How can an antibody grip a mostly helical surface crowded with charged side chains? The site on this target, a ribosomal subunit interface protein from Prevotellaceae, mixes lysines with acidic residues, a tyrosine and a few nonpolar groups. Each lysine has a positive tip on a hydrocarbon stem, so it can accept either an acidic partner or a greasy one.

Target sequence: MEFKLKTNKFTATDKLVAYVEKKVAKLEKHDAVQRVELTLEVVKPETSKNKEARLNVVVAGRTIHAEKIADTFEEAVDLCVDVARRELAENKENHS

Starting antibody Fv: VH: EVKLLESGGGLVQPGGSQKLSCAASGFTFSDYFMSWVRQAPGKGLEWIGEIDPVNLAANYTPSLKDKFIISRDNAKNTLYLQMSKVRSEDTALYYCARVDHLSLYYWGQGTTLTVSS VL: DIVMTQAAFSNPVTLGTSASISCRSSKSVSEALGKTLLYWYLQKPGQSPQLLIYQLSKRASGVPDRFSSSGSGTDFTLRISRVEAEDVGVYYCAQDDVDPVTFGGGTKLEIK

This is the structural model for those sequences.
């Protein structure tokens, strides 16, 4: 299992990294997951929703992709993880 | 100094309900996942579940999911465990713990729930 | 659920000698985020559990270096060199590789 975290033009705090690791560790527990890639970026002026997370969850034969923008990186990550978790659950139902 | 203090235990009749609290101090409570763990008399440890500090969603041991509700109030630095339909096997010492490094790193003293038979 | 199995008692040890406590999982405990999510806790008599080892081999804050842990797959070992009287208690292994978190039944360390 591989995890890549990329932060574009900012330095993530230890707190943010810890939250990300906890949320992503749950996805990696799913048997189908081969690799997780997460990119964090500030994408707009600082006065509003400007924290973007882009998540790729690689499974056999395809990649689950989610992009979310929120007021905090933690919220954006949580939203991306929720999308991926639902798609992993649907994938299991379709293939079992 | 990280401090966790559980309360709300005591004697409860079978079929009843109880709500346990865990008061947190010495750290920014809203930054951390929190967990509940219980220990029946003379027995080992059983993880009940955990709760996300951001989206407030809880994750449970599947066999315990319909018995417990974990919640938190970040403004009050308090974690909660709501129990319903208690049975004698729910008699235990209930601990809260703060999650660090993907682990149950800091533990409270526990509060005892006793379910009368 | 992954079942974690421990013997209920260790062989009694003489103070100042080494002890080993074994833990076996019903399924392989694999890596998450490059970390093996296997843990050791100590519960001293009358106390709450305390974390000794996290992520297979890392010692928690304040834990002396005479505690170490190793293993892979399904077999894990906690080693205690130079056992001291305060090491008496019940040692639990736990895994968080697969939900839910599960603990072993505990191994009681006894001093001769």
């Amino acid at each position: 299992m591989e995890f890549k975290l990329k932060t574009n033009k900012f330095t993530a705090t230890d707190k943010l990294v810890a939250y990300v690791e906890k949320k992503v560790a749950k996805l990696e527990k799913h048997d189908a997951v081969q690799r997780v890639e997460l990119t964090l970026e500030v994408v707009k002026p600082e006065t509003s929703k400007n924290k973007e997370a882009r998540l790729n969850v690689v499974v056999a034969g395809r990649t689950i992709h989610a992009e979310k923008i929120a007021d905090t990186f933690e919220e954006a990550v949580d939203l991306c993880v929720d999308v991926a978790r639902r798609e992993l659950a649907e994938n299991k139902e379709n293939h079992s | 100094e990280v401090k966790l203090l559980e309360s709300g235990g005591g004697l409860v009749q079978p079929g009843g309900s109880q709500k346990l609290s865990c008061a947190a101090s010495g750290f920014t409570f809203s930054d951390y996942f929190m967990s509940w763990v219980r220990q029946a008399p003379g027995k080992g440890l059983e993880w009940i579940g955990e709760i996300d500090p951001v989206n407030l969603a809880a994750n449970y041991t599947p066999s315990l999911k319909d018995k417990f509700i974990i919640s938190r109030d970040n403004a009050k630095n308090t974690l909660y465990l709501q129990m319903s339909k208690v049975r004698s096997e729910d008699t235990a010492l209930y601990y809260c713990a703060r999650v660090d490094h993907l682990s149950l790193y800091y533990w409270g003293q526990g509060t005892t729930l006793t379910v009368s038979s | 659920d992954i079942v974690m199995t421990q013997a209920a008692f260790s062989n009694p040890v003489t103070l100042g000698t080494s002890a080993s406590i074994s833990c076996r999982s019903s399924k392989s405990v694999s890596e998450a985020l490059g970390k093996t999510l296997l843990y050791w806790y100590l519960q001293k008599p009358g106390q709450s559990p305390q974390l000794l080892i996290y992520q297979l081999s890392k010692r928690a804050s304040g834990v002396p270096d005479r505690f170490s842990s190793s293993g892979s797959g399904t077999d894990f070992t906690l080693r205690i060199s130079r056992v001291e009287a305060e090491d008496v208690g019940v040692y639990y292994c736990a895994q968080d590789d697969v939900d839910p978190v599960t603990f072993g039944g505990g191994t009681k360390l006894e001093i001769k």

The structures and binding outcomes here are all computed, and none has been measured. Binder residues are marked HC (heavy chain) or LC (light chain) and numbered sequentially along each chain; unmarked residues belong to the target. Each variant is made from, and compared with, the reference: the best design so far, initially the starting Fv.

## Variant 1: HC D52E

What is the expected affinity change for HC D52E?

Prediction: A large decrease.

HC Asp52, in CDR-H2, lies against Tyr19, hydrogen bonds to it and forms a salt bridge with Lys23, despite the like charge of Asp78 nearby. With glutamate, the complex cannot be modelled with confidence. The charge is unchanged, so the extra methylene probably pushes the carboxylate out of a closely fitted position.

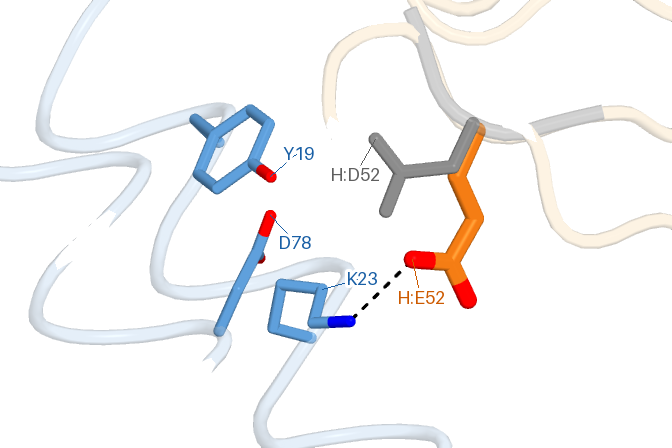
HC D52E with target Tyr19, Lys23 and Asp78; close-ups show the old side chain in gray, the new in orange and target residues in blue. Here and below, any dashes link polar atoms that lie close in one sampled model; a bond that most other predictions lack is treated as absent in the text.

## Variant 2: LC D96W

Does LC D96W give a stronger binder, a weaker binder or no change?

Prediction: A much weaker binder.

LC Asp96, in CDR-L3, holds Lys29 through a salt bridge and a backbone hydrogen bond. Tryptophan gives these up and leans on Lys22. LC Asp97 takes over pairing with Lys29 while LC Asp99 lets go of it. Neither the ring nor the substitute ion pair seems to repay the loss.

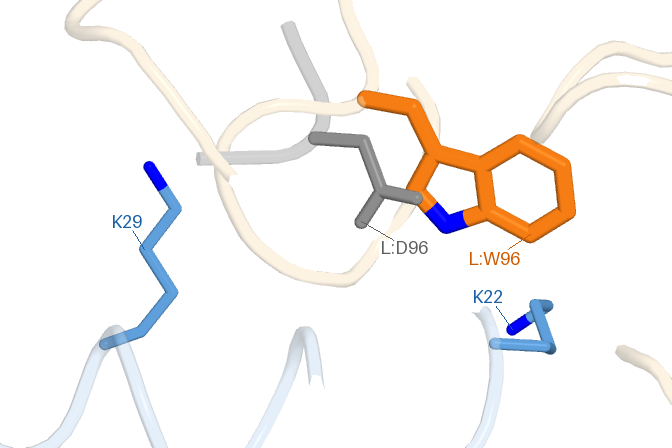
LC D96W with target Lys22 and Lys29.

## Variant 3: HC V99L

Does HC V99L represent an improvement in binding to the target?

Prediction: Yes, an improvement.

HC Val99, in CDR-H3, only grazes Lys22. Leucine reaches one carbon farther and settles against it, plausibly burying more of the lysine's hydrocarbon stem. This variant becomes the reference.

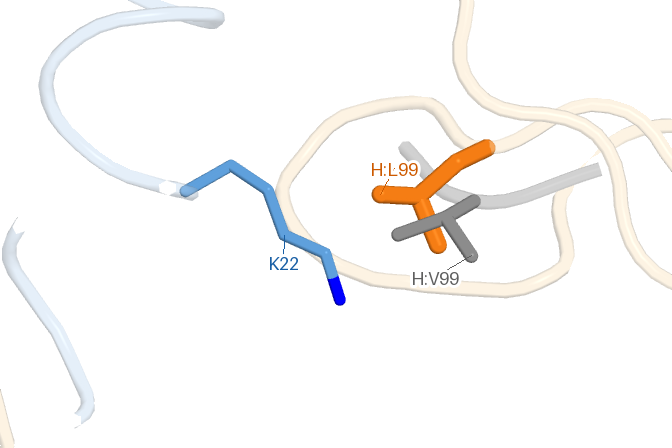
HC V99L with target Lys22.

## Variant 4: HC L99G

Does binding survive HC L99G intact?

Prediction: No, it weakens.

Glycine removes the side chain that rests against Lys22 and makes no lasting contact with the target. The likely costs are an unfilled space and a floppier loop. HC Leu99 stays.

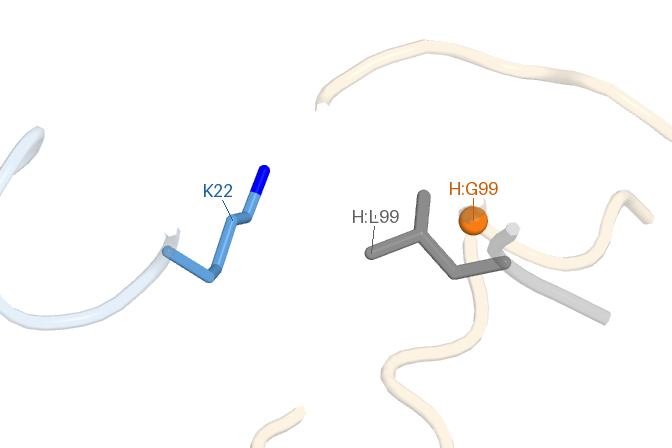
HC L99G with target Lys22.

## Variant 5: LC L33A/D97E

How is the thermodynamic favourability of binding affected by LC L33A/D97E?

Prediction: It goes down.

LC Leu33, in CDR-L1, nestles among Phe3, Glu21, Val24, Ala25 and Glu28. Alanine keeps the backbone hydrogen bond to Glu28 but loses the packing, and LC Lys35 loses its salt bridge with Glu21. LC residue 97 just brushes Lys29 as either acid. Lost nonpolar burial is the likelier cause, though the mutations are not tested separately.

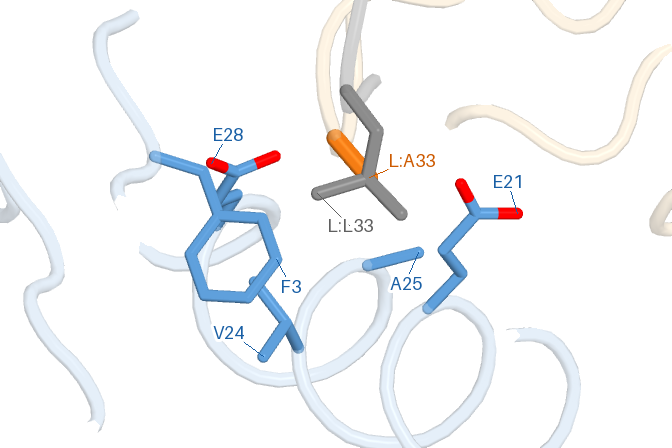
LC L33A with target Phe3, Glu21, Val24, Ala25 and Glu28.

## Variant 6: LC D99S

How would you characterise the binding outcome of LC D99S?

Prediction: Impaired binding.

In this reference, LC Asp99 of CDR-L3 forms a salt bridge with Lys26. Neutral serine hardly reaches that lysine, suggesting that a small polar group cannot stand in for the negative charge.

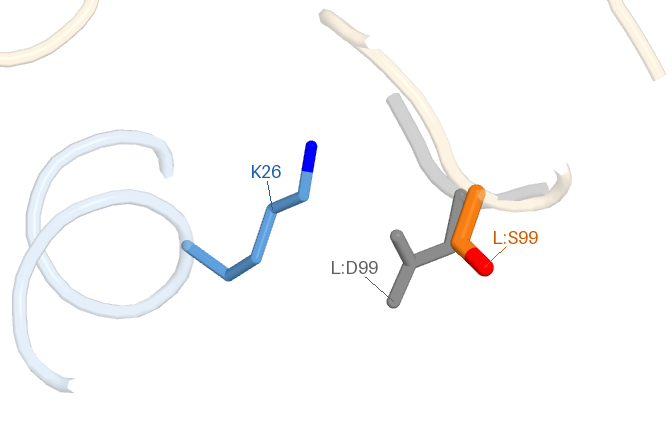
LC D99S with target Lys26.

## Variant 7: LC E31Q

What change in affinity is expected from LC E31Q?

Prediction: An increase.

Neither glutamate nor glutamine at this CDR-L1 position keeps a persistent contact with the target, so the contacts do not explain the gain. Removing a charge might alter the loop's electrostatics, but that is conjecture. The reference now includes LC Gln31.

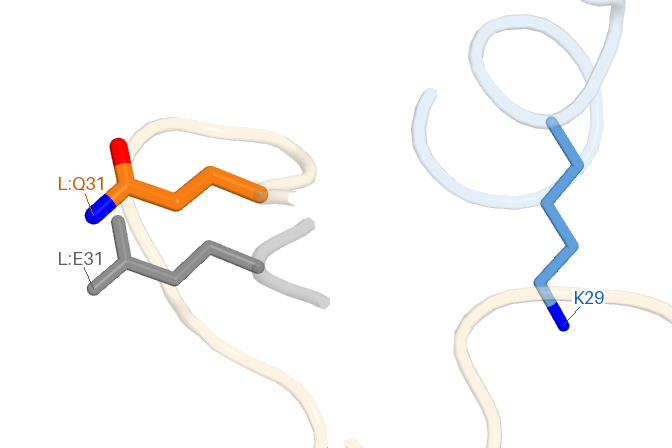
LC E31Q with target Lys29.

## Variant 8: HC V54T

Where does HC V54T belong: stronger binder, weaker binder or no change?

Prediction: A much weaker binder.

HC Val54, in CDR-H2, sits against Tyr19, Glu74 and Glu75. Threonine retains only Tyr19. The shapes are nearly identical, but a hydroxyl replaces a methyl, and it may be costly to strip water from that hydroxyl without giving it a hydrogen-bond partner.

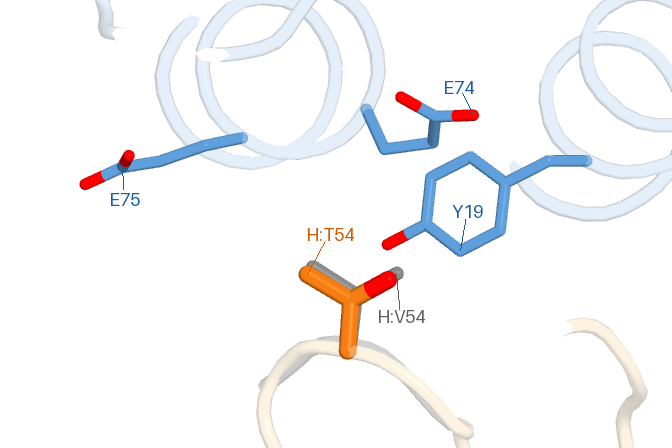
HC V54T with target Tyr19, Glu74 and Glu75.

## Variant 9: HC Y105D/LC V98G

Is HC Y105D/LC V98G an improvement in binding?

Prediction: Yes, binding improves.

HC residue 105, in CDR-H3, has no stable target contact before or after. In CDR-L3, LC Val98 has none either, while glycine comes lightly against Lys29. Elsewhere, HC His101 gains a hydrogen bond to Asp14, which hints at a loop adjustment. Neither mutation can be credited alone, and both pass into the reference.

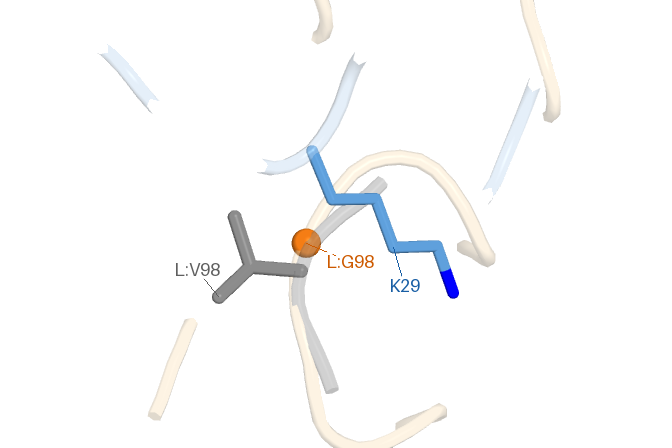
LC V98G with target Lys29.

## Variant 10: LC L33Y/D96K

Does binding come through LC L33Y/D96K intact?

Prediction: No, it weakens greatly.

The reference has LC Leu33 in the patch around Phe3 and Val24, and LC Asp96 paired with Lys29. The variant yields no reliable bound structure. Tyrosine may crowd the patch, and the new lysine may repel Lys29; their shares of the damage are unknown.

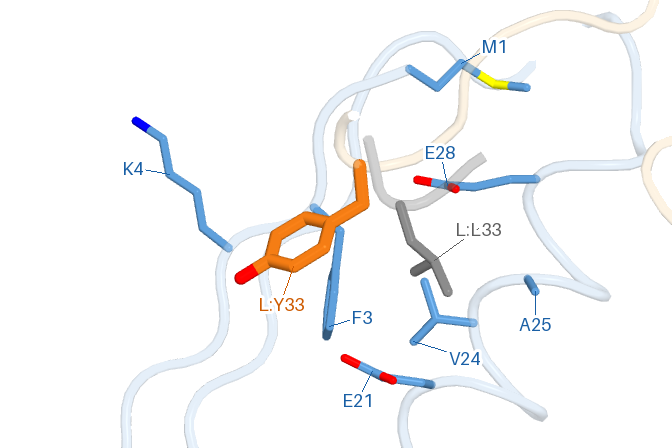
LC L33Y, with the variant laid onto the earlier design's pose, beside target Met1, Phe3, Lys4, Glu21, Val24, Ala25 and Glu28.

## Variant 11: HC L102W

What does HC L102W do to the favourability of binding?

Prediction: It drops sharply.

HC Leu102, in CDR-H3, rests against Lys22. Tryptophan spreads across Glu21, Lys22 and Ala25, but HC His101 loses its hydrogen bond to Asp14 and LC Leu33 loses touch with Val24. The bulky ring appears to enlarge its own footprint by disturbing its neighbours.

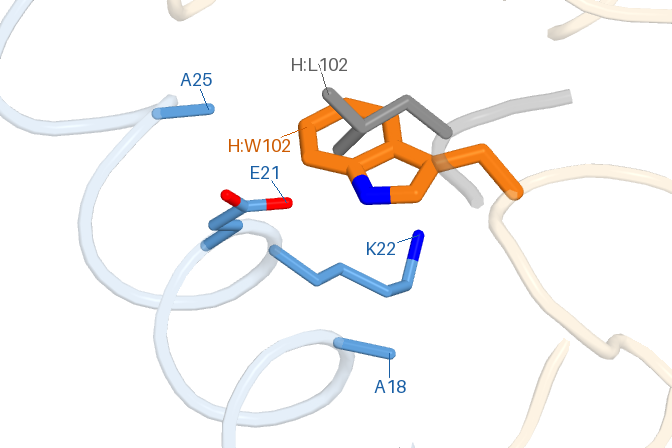
HC L102W with target Ala18, Glu21, Lys22 and Ala25.

## Variant 12: HC L99I

What is the binding outcome of HC L99I?

Prediction: Impaired binding.

Isoleucine only skims Lys22, where leucine fits against it. HC Leu102 gains contact with Ala25, but the hydrogen bond from HC His101 to Asp14 disappears. Like valine, isoleucine branches next to the backbone, so leucine's more distant branch seems to be what reaches the lysine.

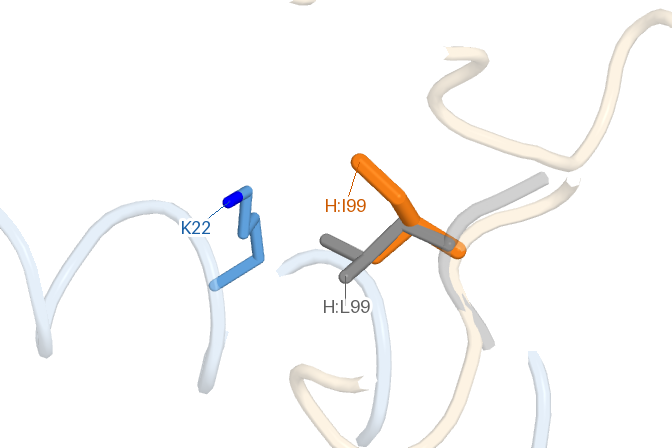
HC L99I with target Lys22.

## Variant 13: HC V54F

What is the expected affinity change for HC V54F?

Prediction: None to speak of.

Phenylalanine lies against Tyr19 and Glu74, just as valine does in the current reference. Taken with the threonine result, this suggests that nonpolar character matters more here than size. With nothing gained, HC Val54 is kept.

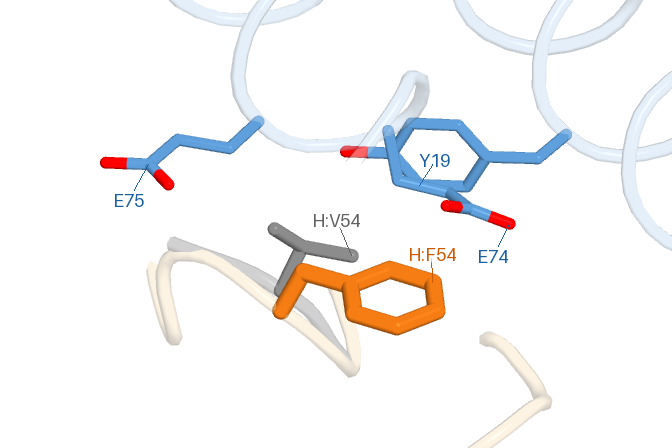
HC V54F with target Tyr19, Glu74 and Glu75.

## Variant 14: HC E50Y

Is HC E50Y a stronger binder, a weaker binder or unchanged?

Prediction: A weaker binder.

HC Glu50, in CDR-H2, forms a salt bridge with Lys22. Tyrosine instead lies along Lys22 and hydrogen bonds to Lys26. HC Asn59 also gains a hydrogen bond to Lys26, while LC Asp99 loses its pairing with Lys29. The neutral contacts apparently fall short of the ionic ones they replace.

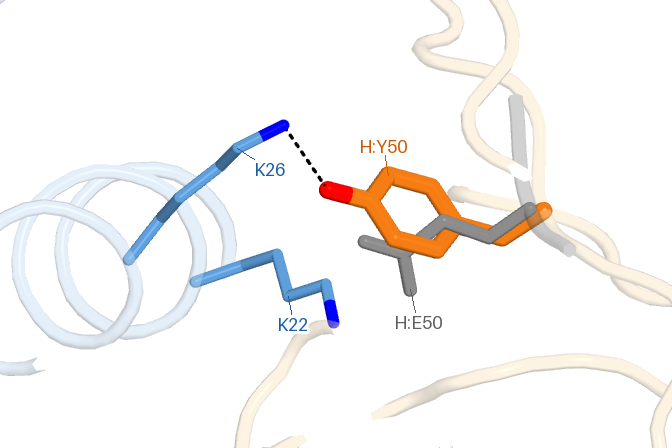
HC E50Y with target Lys22 and Lys26.

## Variant 15: HC D31Y

Does HC D31Y improve binding to the target?

Prediction: No, it is a regression.

HC Asp31, in CDR-H1, both touches Lys15 and pairs with its charge. Tyrosine preserves the touch alone, and the salt bridge from LC Asp99 to Lys29 also goes. Again, a ring seems a poor exchange for an acid facing a lysine.

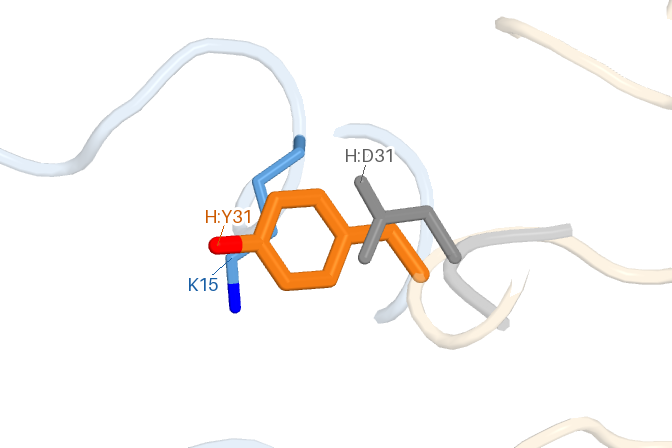
HC D31Y with target Lys15.

## Variant 16: HC F33I

Does binding survive HC F33I intact?

Prediction: No, it weakens severely.

HC Phe33, in CDR-H1, lies against Tyr19, Lys22 and Lys23. With isoleucine, no dependable binding arrangement emerges. Both side chains are hydrophobic, so the broad, flat ring is probably what suits the tyrosine and the lysine stems.

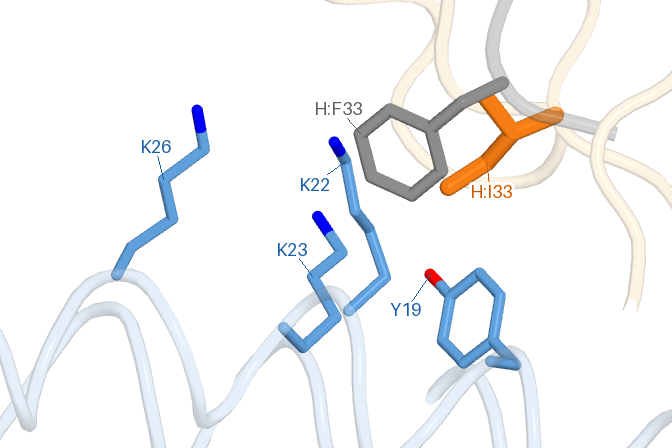
HC F33I with target Tyr19, Lys22, Lys23 and Lys26.

## Variant 17: LC D96Y/G98Q

How does the favourability of binding respond to LC D96Y/G98Q?

Prediction: It goes down.

LC Tyr96 trades the aspartate's hold on Lys29 for a hydrogen bond to Lys22, and LC Gln98 loses the glycine's faint contact with Lys29. LC Asp97 replaces LC Asp99 in pairing with that lysine. The pattern echoes LC D96W and points to the missing aspartate, though the glutamine may contribute.

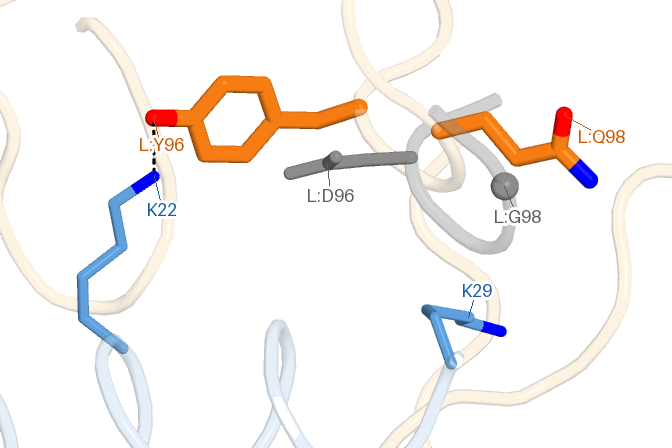
LC D96Y/G98Q with target Lys22 and Lys29.

## Variant 18: HC F33Y/LC D96Y

How would you describe binding after HC F33Y/LC D96Y?

Prediction: Impaired.

HC Tyr33 keeps the phenylalanine's contacts with Tyr19 and Lys22 but not Lys23. LC Tyr96 rests on Lys22 and hydrogen bonds to it, while the salt bridges to Lys29 from LC Asp96 and LC Asp99 are lost. Those losses could account for the decline, leaving the effect of HC F33Y alone unresolved.

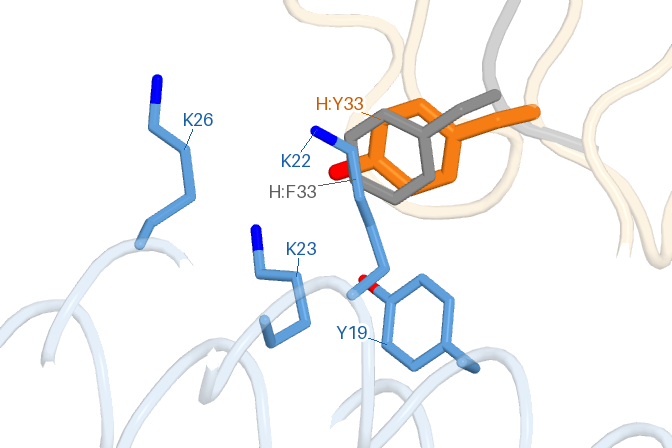
HC F33Y with target Tyr19, Lys22, Lys23 and Lys26.

## The resulting design

The best design overall is variant 9, which carries HC V99L/Y105D and LC E31Q/V98G. It is predicted to bind far better than the starting Fv, with a confidently modelled interface. In that model, LC Gln31 also makes a backbone-to-backbone hydrogen bond with Met1.

Final sequence: VH: EVKLLESGGGLVQPGGSQKLSCAASGFTFSDYFMSWVRQAPGKGLEWIGEIDPVNLAANYTPSLKDKFIISRDNAKNTLYLQMSKVRSEDTALYYCARLDHLSLDYWGQGTTLTVSS VL: DIVMTQAAFSNPVTLGTSASISCRSSKSVSQALGKTLLYWYLQKPGQSPQLLIYQLSKRASGVPDRFSSSGSGTDFTLRISRVEAEDVGVYYCAQDDGDPVTFGGGTKLEIK

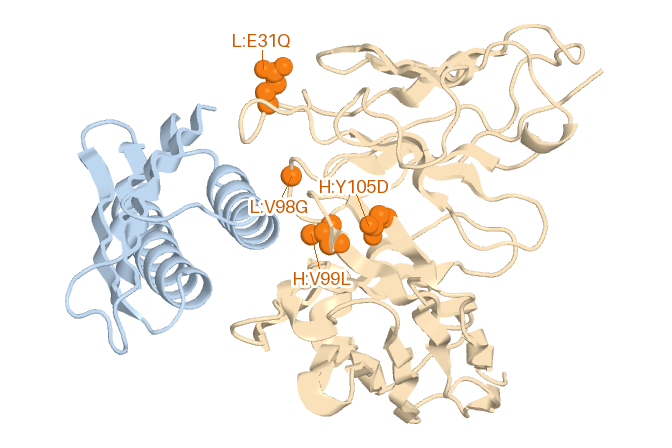
The whole final complex, with the target in pale blue, the binder in pale orange and side chains that differ from the start as orange spheres.

## What this target wants from a binder

The predictions favor acids at the lysine tips: HC Asp31 for Lys15, HC Glu50 for Lys22, the short HC Asp52 for Lys23 and Tyr19, and LC Asp96 and LC Asp99 toward Lys29 and Lys26. HC Asn55 and HC His101 add hydrogen bonds to Asp78 and Asp14.

They also favor well-fitted nonpolar groups: HC Phe33 across Tyr19 and the lysine stems, HC Leu99 and HC Leu102 against Lys22, valine or phenylalanine at HC 54 beside Tyr19, and LC Leu33 in the Phe3 and Val24 patch. LC Gln31 and the pair HC Asp105 and LC Gly98 are favored for less clear reasons.

The changes they disfavor are replacing a lysine's acidic partner with a neutral or positive residue, lengthening HC Asp52, putting threonine at HC 54, removing the ring at HC 33, shortening or rebranching HC Leu99, and enlarging HC Leu102 to tryptophan.